Side-chain changes in a minibinder against a Sphingomonas STAS/SEC14 domain-containing protein

The starting design was a 69-residue helical minibinder that lay across loops and helices of its target, a STAS/SEC14 domain-containing protein from Sphingomonas. Nothing was measured: all structures and binding effects were computational predictions.

Target sequence: MTPRFEIVANPALNLVTITIGGFFAQPDIDVFEQARDAAHRQLRCGPNQQLTLVDMREMMIQSQEAIVGFQRVLNNPATKSKRIAIVTGKTLARMQVERAAERRDVQYFSGEPEEAQTWLLNG

Starting design: QILDTDDLVAALKKNGSAKISPKEMDAIAALAQRDPEINRVIDAIYAAKTPEELRRYAKRLSRLLKRLQ

Backbone model:
């Protein structure tokens, strides 16, 4: 229920790993975006060259307002990742993120994060 | 009653012909904060492979919606 996230940069791999869960309001999304941007600055690559792994297995179904907020974060052209792998847990949460990310180069995984990371690094 | 069992089951089992509206998604989100079992039942309906499985989980969804709405 409480919104939560952890963002880890791996500069050697040009990879940002995000674990995200709970239920988000717009202020929570703003804090998330600031933390994601800080993680991007730790990478060695130029803009839009980073790889992003999102583990959203603990994500609840979000309000429509929150989906619009996440969509703005995902679609910001200055911060778009080269590729995104998303690990999903709940059917409706997957449907929500698929709508929000429909214009992005995204691959969805329904298992362990290791498969998603392998795809990202070998793509 | 905002959420209807038959409409949700149709949306979960049909690709693109029935969709869960933003208003329905908001209602589901509110109910899931009160009782996360609704997520598990929805996942089971989506994954159901036999008519008997689907009927069982649809009954469970109906009881949850009646209790929570």
């Amino acid at each position: 229920m409480t919104p939560r996230f952890e963002i880890v940069a791996n500069p050697a791999l040009n990879l940002v790993t995000i674990t995200i869960g709970g239920f988000f309001a717009q202020p929570d999304i703003d804090v998330f975006e600031q933390a994601r941007d800080a993680a991007h600055r730790q990478l060695r690559c130029g803009p839009n060259q980073q790889l992003t792994l999102v583990d959203m297995r603990e994500m609840m179904i979000q309000s429509q307002e929150a989906i619009v907020g996440f969509q703005r974060v995902l679609n910001n052209p200055a911060t778009k990742s080269k590729r995104i792998a998303i690990v999903t847990g709940k059917t409706l949460a997957r449907m929500q993120v698929e709508r929000a990310a429909e214009r992005r180069d995204v691959q969805y995984f329904s298992g362990e994060p290791e498969e998603a990371q392998t795809w990202l690094l070998n793509g | 009653q905002i959420l209807d069992t038959d409409d949700l089951v149709a949306a979960l089992k049909k690709n693109g012909s029935a969709k869960i509206s933003p208003k329905e998604m908001d209602a589901i989100a509110a109910l899931a904060q009160r009782d996360p079992e609704i997520n598990r039942v929805i996942d089971a309906i989506y994954a159901a492979k036999t008519p008997e499985e689907l009927r069982r989980y649809a009954k469970r969804l109906s009881r949850l919606l009646k209790r929570l709405q």

In the binder's second helix, Pro22 and Asp26 met target Gln64, Met25 and Ile28 met target Leu92, and Ala29 and Gln33 covered target Phe23, Met60 and Ile61. In its third helix, Asp43 hydrogen-bonded to target Thr91, while Tyr46 lay against target Thr91 and Met95. The backbone of binder loop residue Ile20 hydrogen-bonded to target Arg99. Each design was made from, and compared with, the best so far, called the baseline.

1. With p.Met25Tyr and p.Gln33Asp, the baseline remained the better predicted binder. These second-helix residues had touched target Leu92 and Gln96, and Phe23 and Met60, respectively. The variant could not be placed reliably. A rigid ring or a carboxylate may have suited those largely nonpolar surfaces poorly.

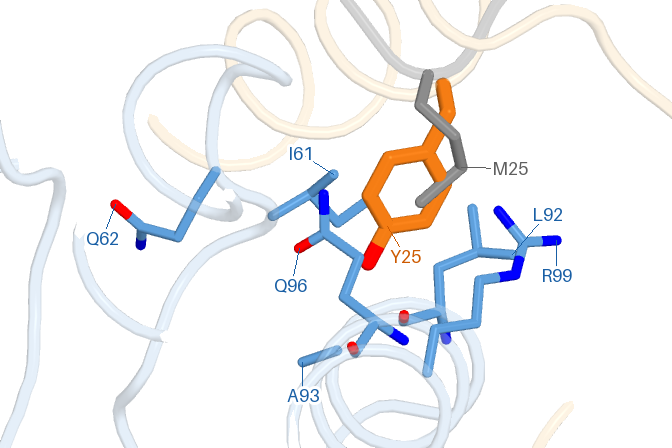
Change p.Met25Tyr overlaid on the earlier pose near target Leu92 and Gln96, with the old side chain gray, the new orange and target residues blue. Each close-up shows one of several predicted models, with close polar atoms joined by dashes; a bond that most other predictions lack is treated as absent in the text.

2. Relative to the baseline, p.Ala32Val made the predicted interaction far stronger. Alanine at this second-helix position had no steady contact, whereas valine reached target Phe23 and Met60, probably filling a hydrophobic gap with its two extra methyl groups. Among other shifts, binder Ile20 and Met25 gained contact with target Met95. This design became the baseline.

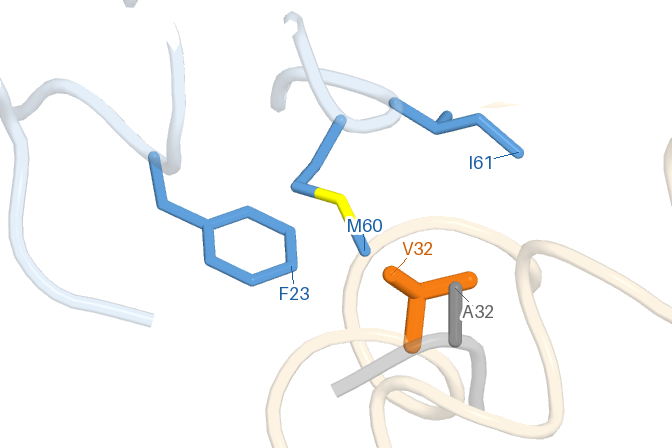
Change p.Ala32Val beside target Phe23, Met60 and Ile61.

3. As a result of p.Ile20Leu and p.Val32Ala, much predicted affinity was lost. Binder Ile20 had rested on target Met95, and no dependable binding mode remained. Removing the valine from target Phe23 and Met60 was a likely cause, though the loop change was not tested alone.

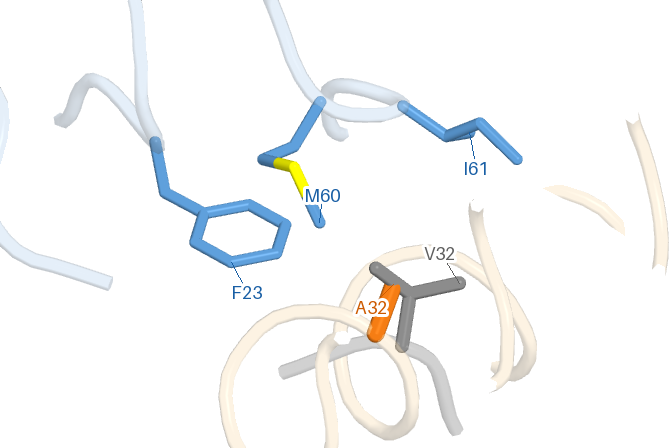
Change p.Val32Ala overlaid on the earlier pose near target Phe23 and Met60.

4. Compared with the baseline, the binder carrying p.Leu12Phe and p.Ala29Thr showed a large loss of computed affinity. In the first helix, phenylalanine did not keep leucine's contact with target Leu92; in the second, threonine met target Ser63 instead of Ile61. Binder Pro22 and Asp26 also stopped packing against target Gln64, suggesting that added bulk disturbed the fit.

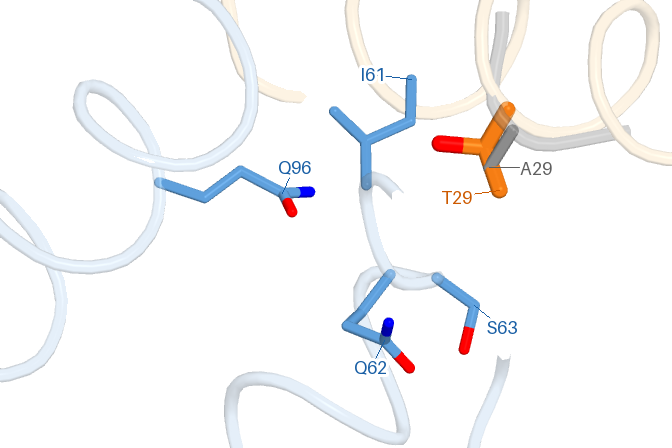
Change p.Ala29Thr beside target Ile61, Gln62 and Ser63.

5. With p.Pro22Phe and p.Val32Ala, the baseline was predicted to be much the better binder. Binder Pro22 had touched target Gln64, and the variant's placement was uncertain. Losing the valine's hydrophobic contacts probably mattered again, leaving the phenylalanine's effect unknown.

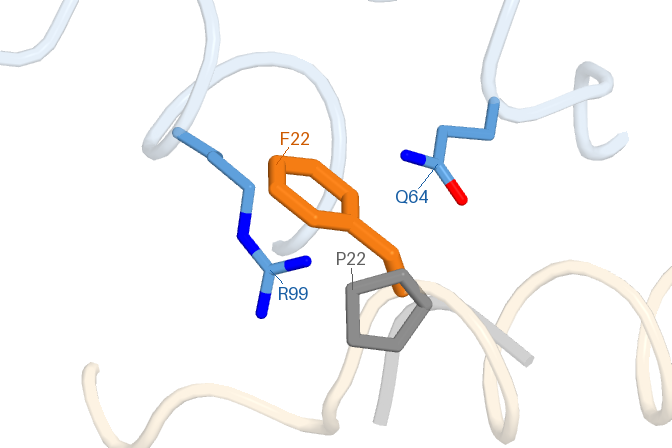
Change p.Pro22Phe beside target Gln64 and Arg99.

6. Relative to the baseline, p.Gln33Tyr made the modelled interaction weaker. Tyrosine lay against target Phe23 as glutamine had, and binder Tyr46 gained contact with target Lys90. The contacts did not explain the decline.

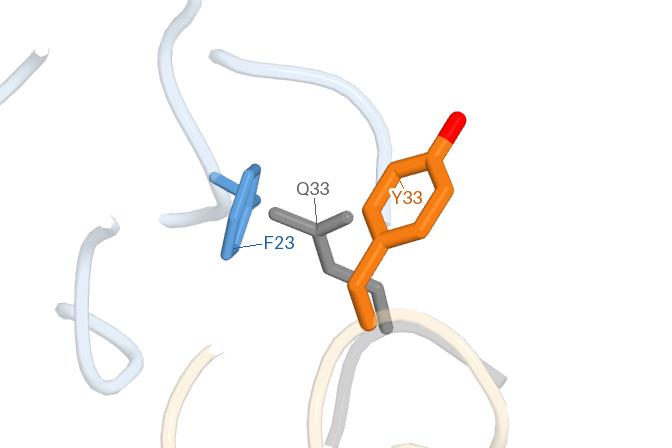
Change p.Gln33Tyr beside target Phe23.

7. As a result of p.Gln33Leu, p.Asn39Val and p.Tyr46Leu, predicted affinity fell sharply. The old residues had touched target Phe23, Met60 and Ile61, and Thr91 and Leu92, respectively, and no reliable complex emerged. Binder Asn39, in the third helix, had also hydrogen-bonded to the backbone of target Ile61, which a valine side chain cannot do; this may have contributed.

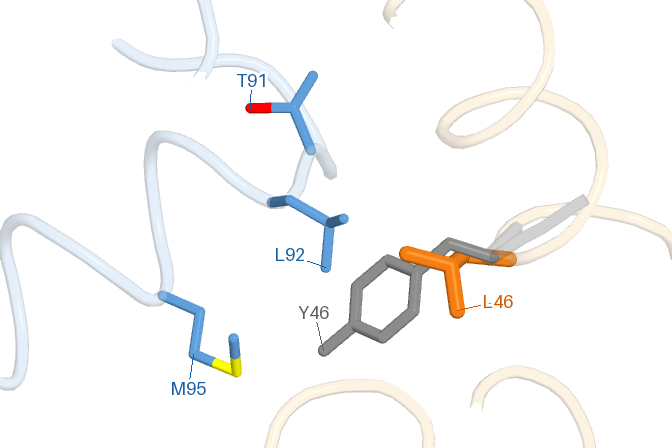
Change p.Tyr46Leu overlaid on the earlier pose near target Thr91, Leu92 and Met95.

8. Compared with the baseline, the binder carrying p.Ile20Gln, p.Pro36Tyr and p.Ala47Trp showed a large loss of predicted affinity. It could not be positioned with confidence. Glutamine replaced a nonpolar partner of target Met95, while the third-helix rings may have crowded spots where small residues had only grazed target Met1, Met60 and Lys90.

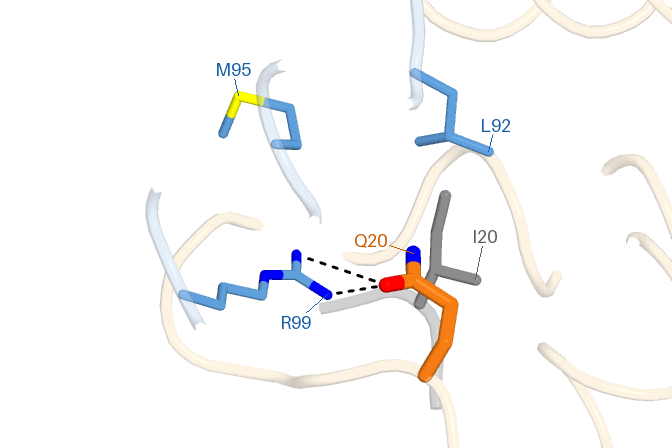
Change p.Ile20Gln beside target Met95 and Arg99.

9. With p.Tyr46Thr, the baseline stayed the better predicted binder. The ring had covered target Thr91 and Leu92, whereas threonine scarcely reached target Lys90 and Thr91 and was presumably too short. Binder Asp43 also lost its hydrogen bond to the backbone of target Leu92.

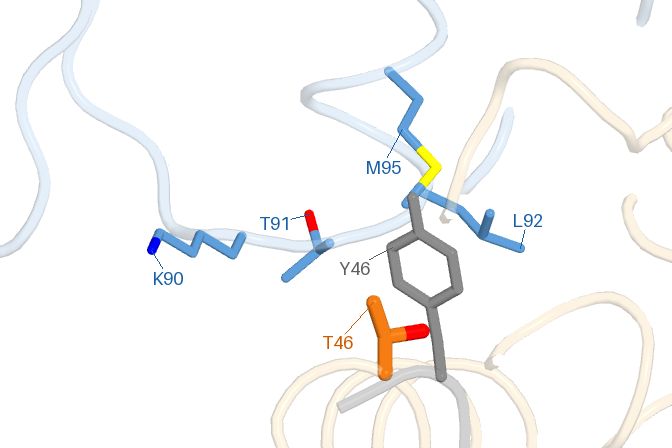
Change p.Tyr46Thr beside target Lys90, Thr91 and Leu92.

10. Relative to the baseline, p.Tyr46Leu made the computed interaction weaker. Leucine kept contact with target Leu92 but not Thr91, and contacts elsewhere were both gained and lost. Hydrophobicity alone apparently could not replace the ring's breadth.

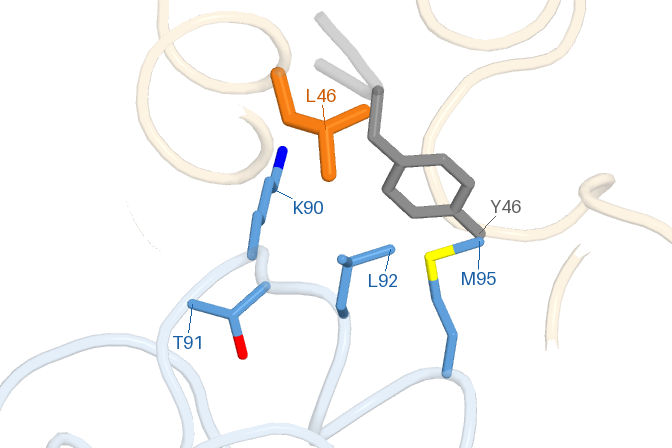
Change p.Tyr46Leu beside target Thr91, Leu92 and Met95.

11. As a result of p.Leu12Thr, p.Ile20Glu and p.Asp43Gln, predicted affinity was lost. Binder Thr12 only brushed target Leu92, whose backbone Gln43 still hydrogen-bonded. Binder Glu20 formed a salt bridge with target Arg99 but gave up the backbone hydrogen bond to it and the packing against target Met95. The new charge pair seemingly did not repay these losses.

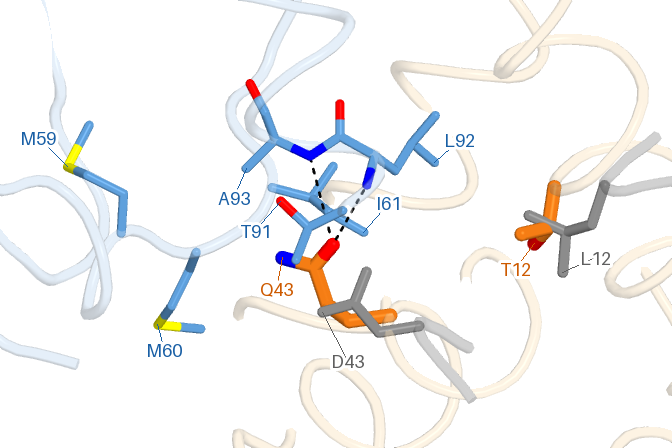
Changes p.Asp43Gln and p.Leu12Thr beside target Ile61, Thr91 and Leu92.

12. Compared with the baseline, the binder carrying p.Pro22His and p.Tyr46Leu showed a loss of modelled affinity. Histidine replaced proline's packing against target Gln64 with a hydrogen bond, while leucine met target Met95 instead of Thr91 and Leu92. The decline resembled that with the leucine alone, so the missing ring was a plausible cause.

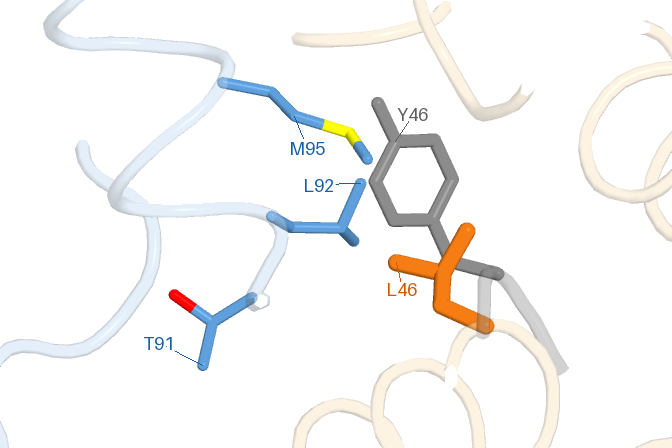
Change p.Tyr46Leu beside target Thr91, Leu92 and Met95.

13. With p.Val32Tyr and p.Tyr46Lys, the baseline was expected to bind far better than the variant. No trustworthy arrangement was found. Tyrosine may have been too large for the valine's place against target Phe23 and Met60, and lysine removed the ring from target Thr91 and Leu92.

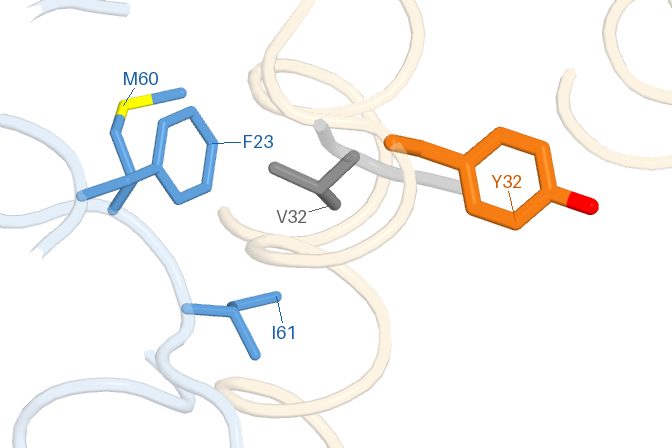
Change p.Val32Tyr overlaid on the earlier pose near target Phe23 and Met60.

14. Relative to the baseline, p.Val32Trp made the predicted interaction far weaker. The binder had no well-defined placement. Since alanine had also fared much worse than valine, the space beside target Phe23 and Met60 appeared to need filling but to lack room for an indole.

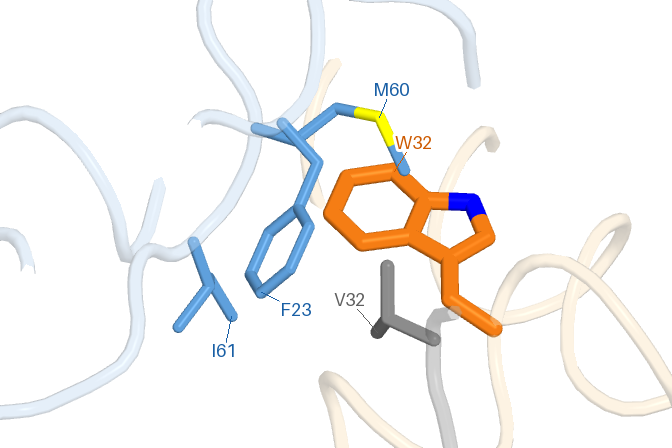
Change p.Val32Trp beside target Phe23, Met60 and Ile61.

15. As a result of p.Gln33Lys, predicted affinity was gained. Lysine touched target Phe23 just as glutamine and tyrosine had, so the contacts did not account for the difference. A flexible chain ending in a cation may have suited the aromatic face. This design became the baseline.

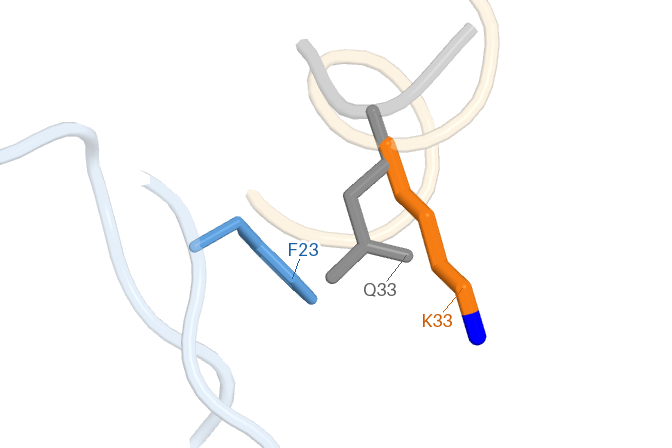
Change p.Gln33Lys beside target Phe23.

16. Compared with the baseline, the binder carrying p.Lys19Arg, p.Met25Phe and p.Asp43Ala showed a large loss of computed affinity. Its position was unresolved. Binder loop residue Lys19 had only skimmed target Arg99. Likelier causes were a stiff ring replacing methionine against target Met95 and Gln96, or removal of the carboxylate bonded to the backbone of target Leu92.

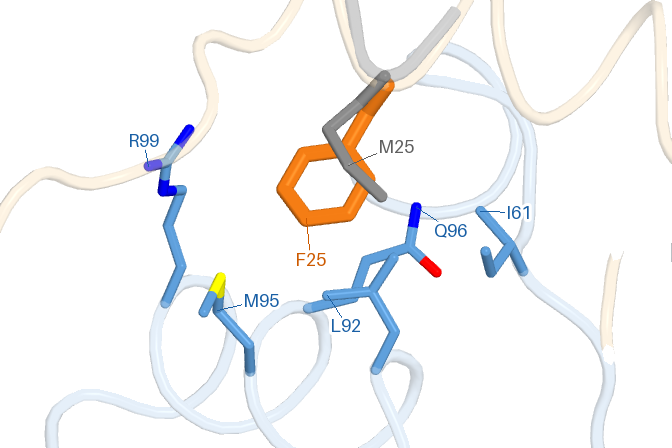
Change p.Met25Phe beside target Leu92, Met95 and Gln96.

17. With p.Ile42Ala and p.Asp43Asn, the baseline was outperformed in predicted binding. Binder position 42 stayed marginal to target Ile61 and Leu92, and asparagine preserved aspartate's packing against target Thr91 and hydrogen bond to the Leu92 backbone. A neutral amide may have been cheaper to bury, but neither change was isolated. Both were carried forward.

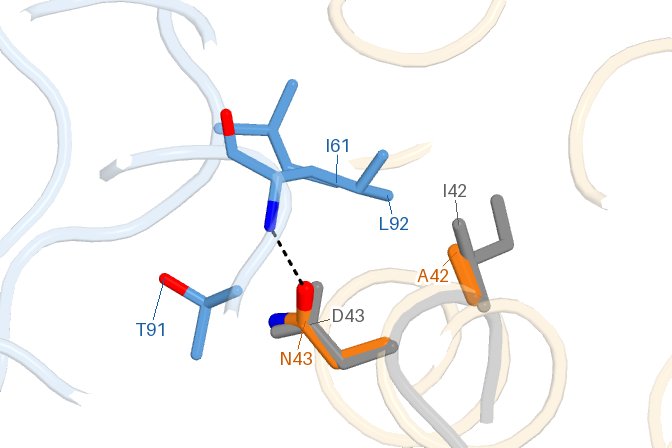
Changes p.Asp43Asn and p.Ile42Ala beside target Ile61, Thr91 and Leu92.

18. Relative to the baseline, p.Ala18Lys, p.Pro22Leu and p.Lys23Arg made the predicted interaction stronger. Binder positions 18, in the loop, and 23, in the second helix, had no steady contact before or after. Leucine, like proline, only grazed target Gln64 and Arg99. The contacts left the gain unexplained, and all three changes were kept.

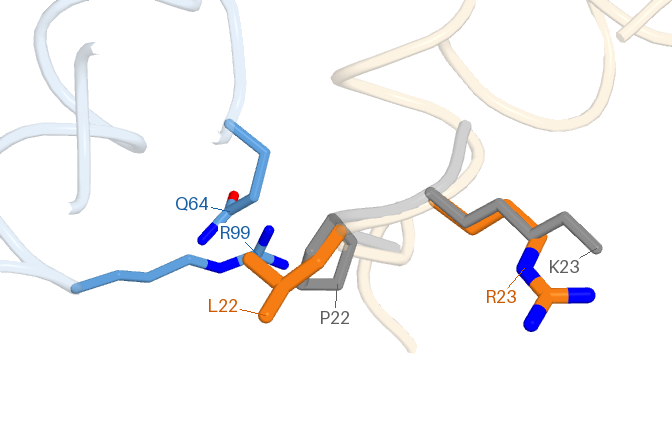
Changes p.Pro22Leu and p.Lys23Arg beside target Gln64 and Arg99.

Design 18 was the best overall, with a confidently modelled interface and far better predicted binding than the start.

Final design: QILDTDDLVAALKKNGSKKISLREMDAIAALVKRDPEINRVANAIYAAKTPEELRRYAKRLSRLLKRLQ

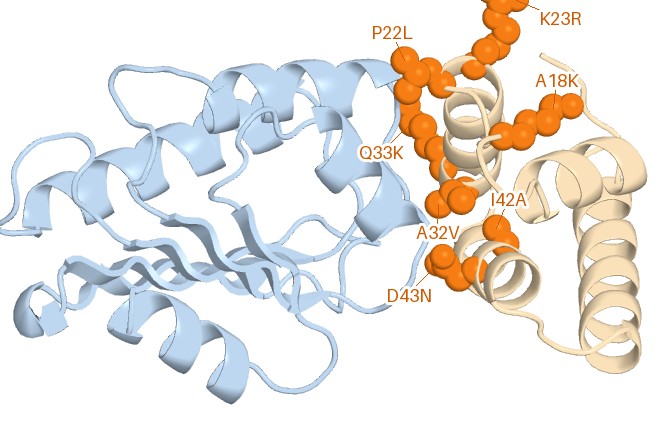
The final complex, with the target pale blue, the binder pale orange and side chains that differ from the start as orange spheres.

The predictions favored a binder that covered two largely hydrophobic target patches. Against target Phe23, Met60 and Ile61, they preferred a compact valine at binder position 32 over alanine or a large ring, and lysine at 33 over glutamine or tyrosine. Against target Thr91, Leu92 and Met95, they preferred the broad ring of binder Tyr46 to smaller side chains.

Evidence elsewhere came only from combined changes. The favored binder had nonpolar Leu12, Ile20 and Met25, a small Ala29, and Asn39 and Asn43 hydrogen-bonding to the target backbone. Designs with aromatic rings at binder positions 12 or 25, polar residues at 20, or nonpolar residues at 39 or 43 were all predicted to bind less well.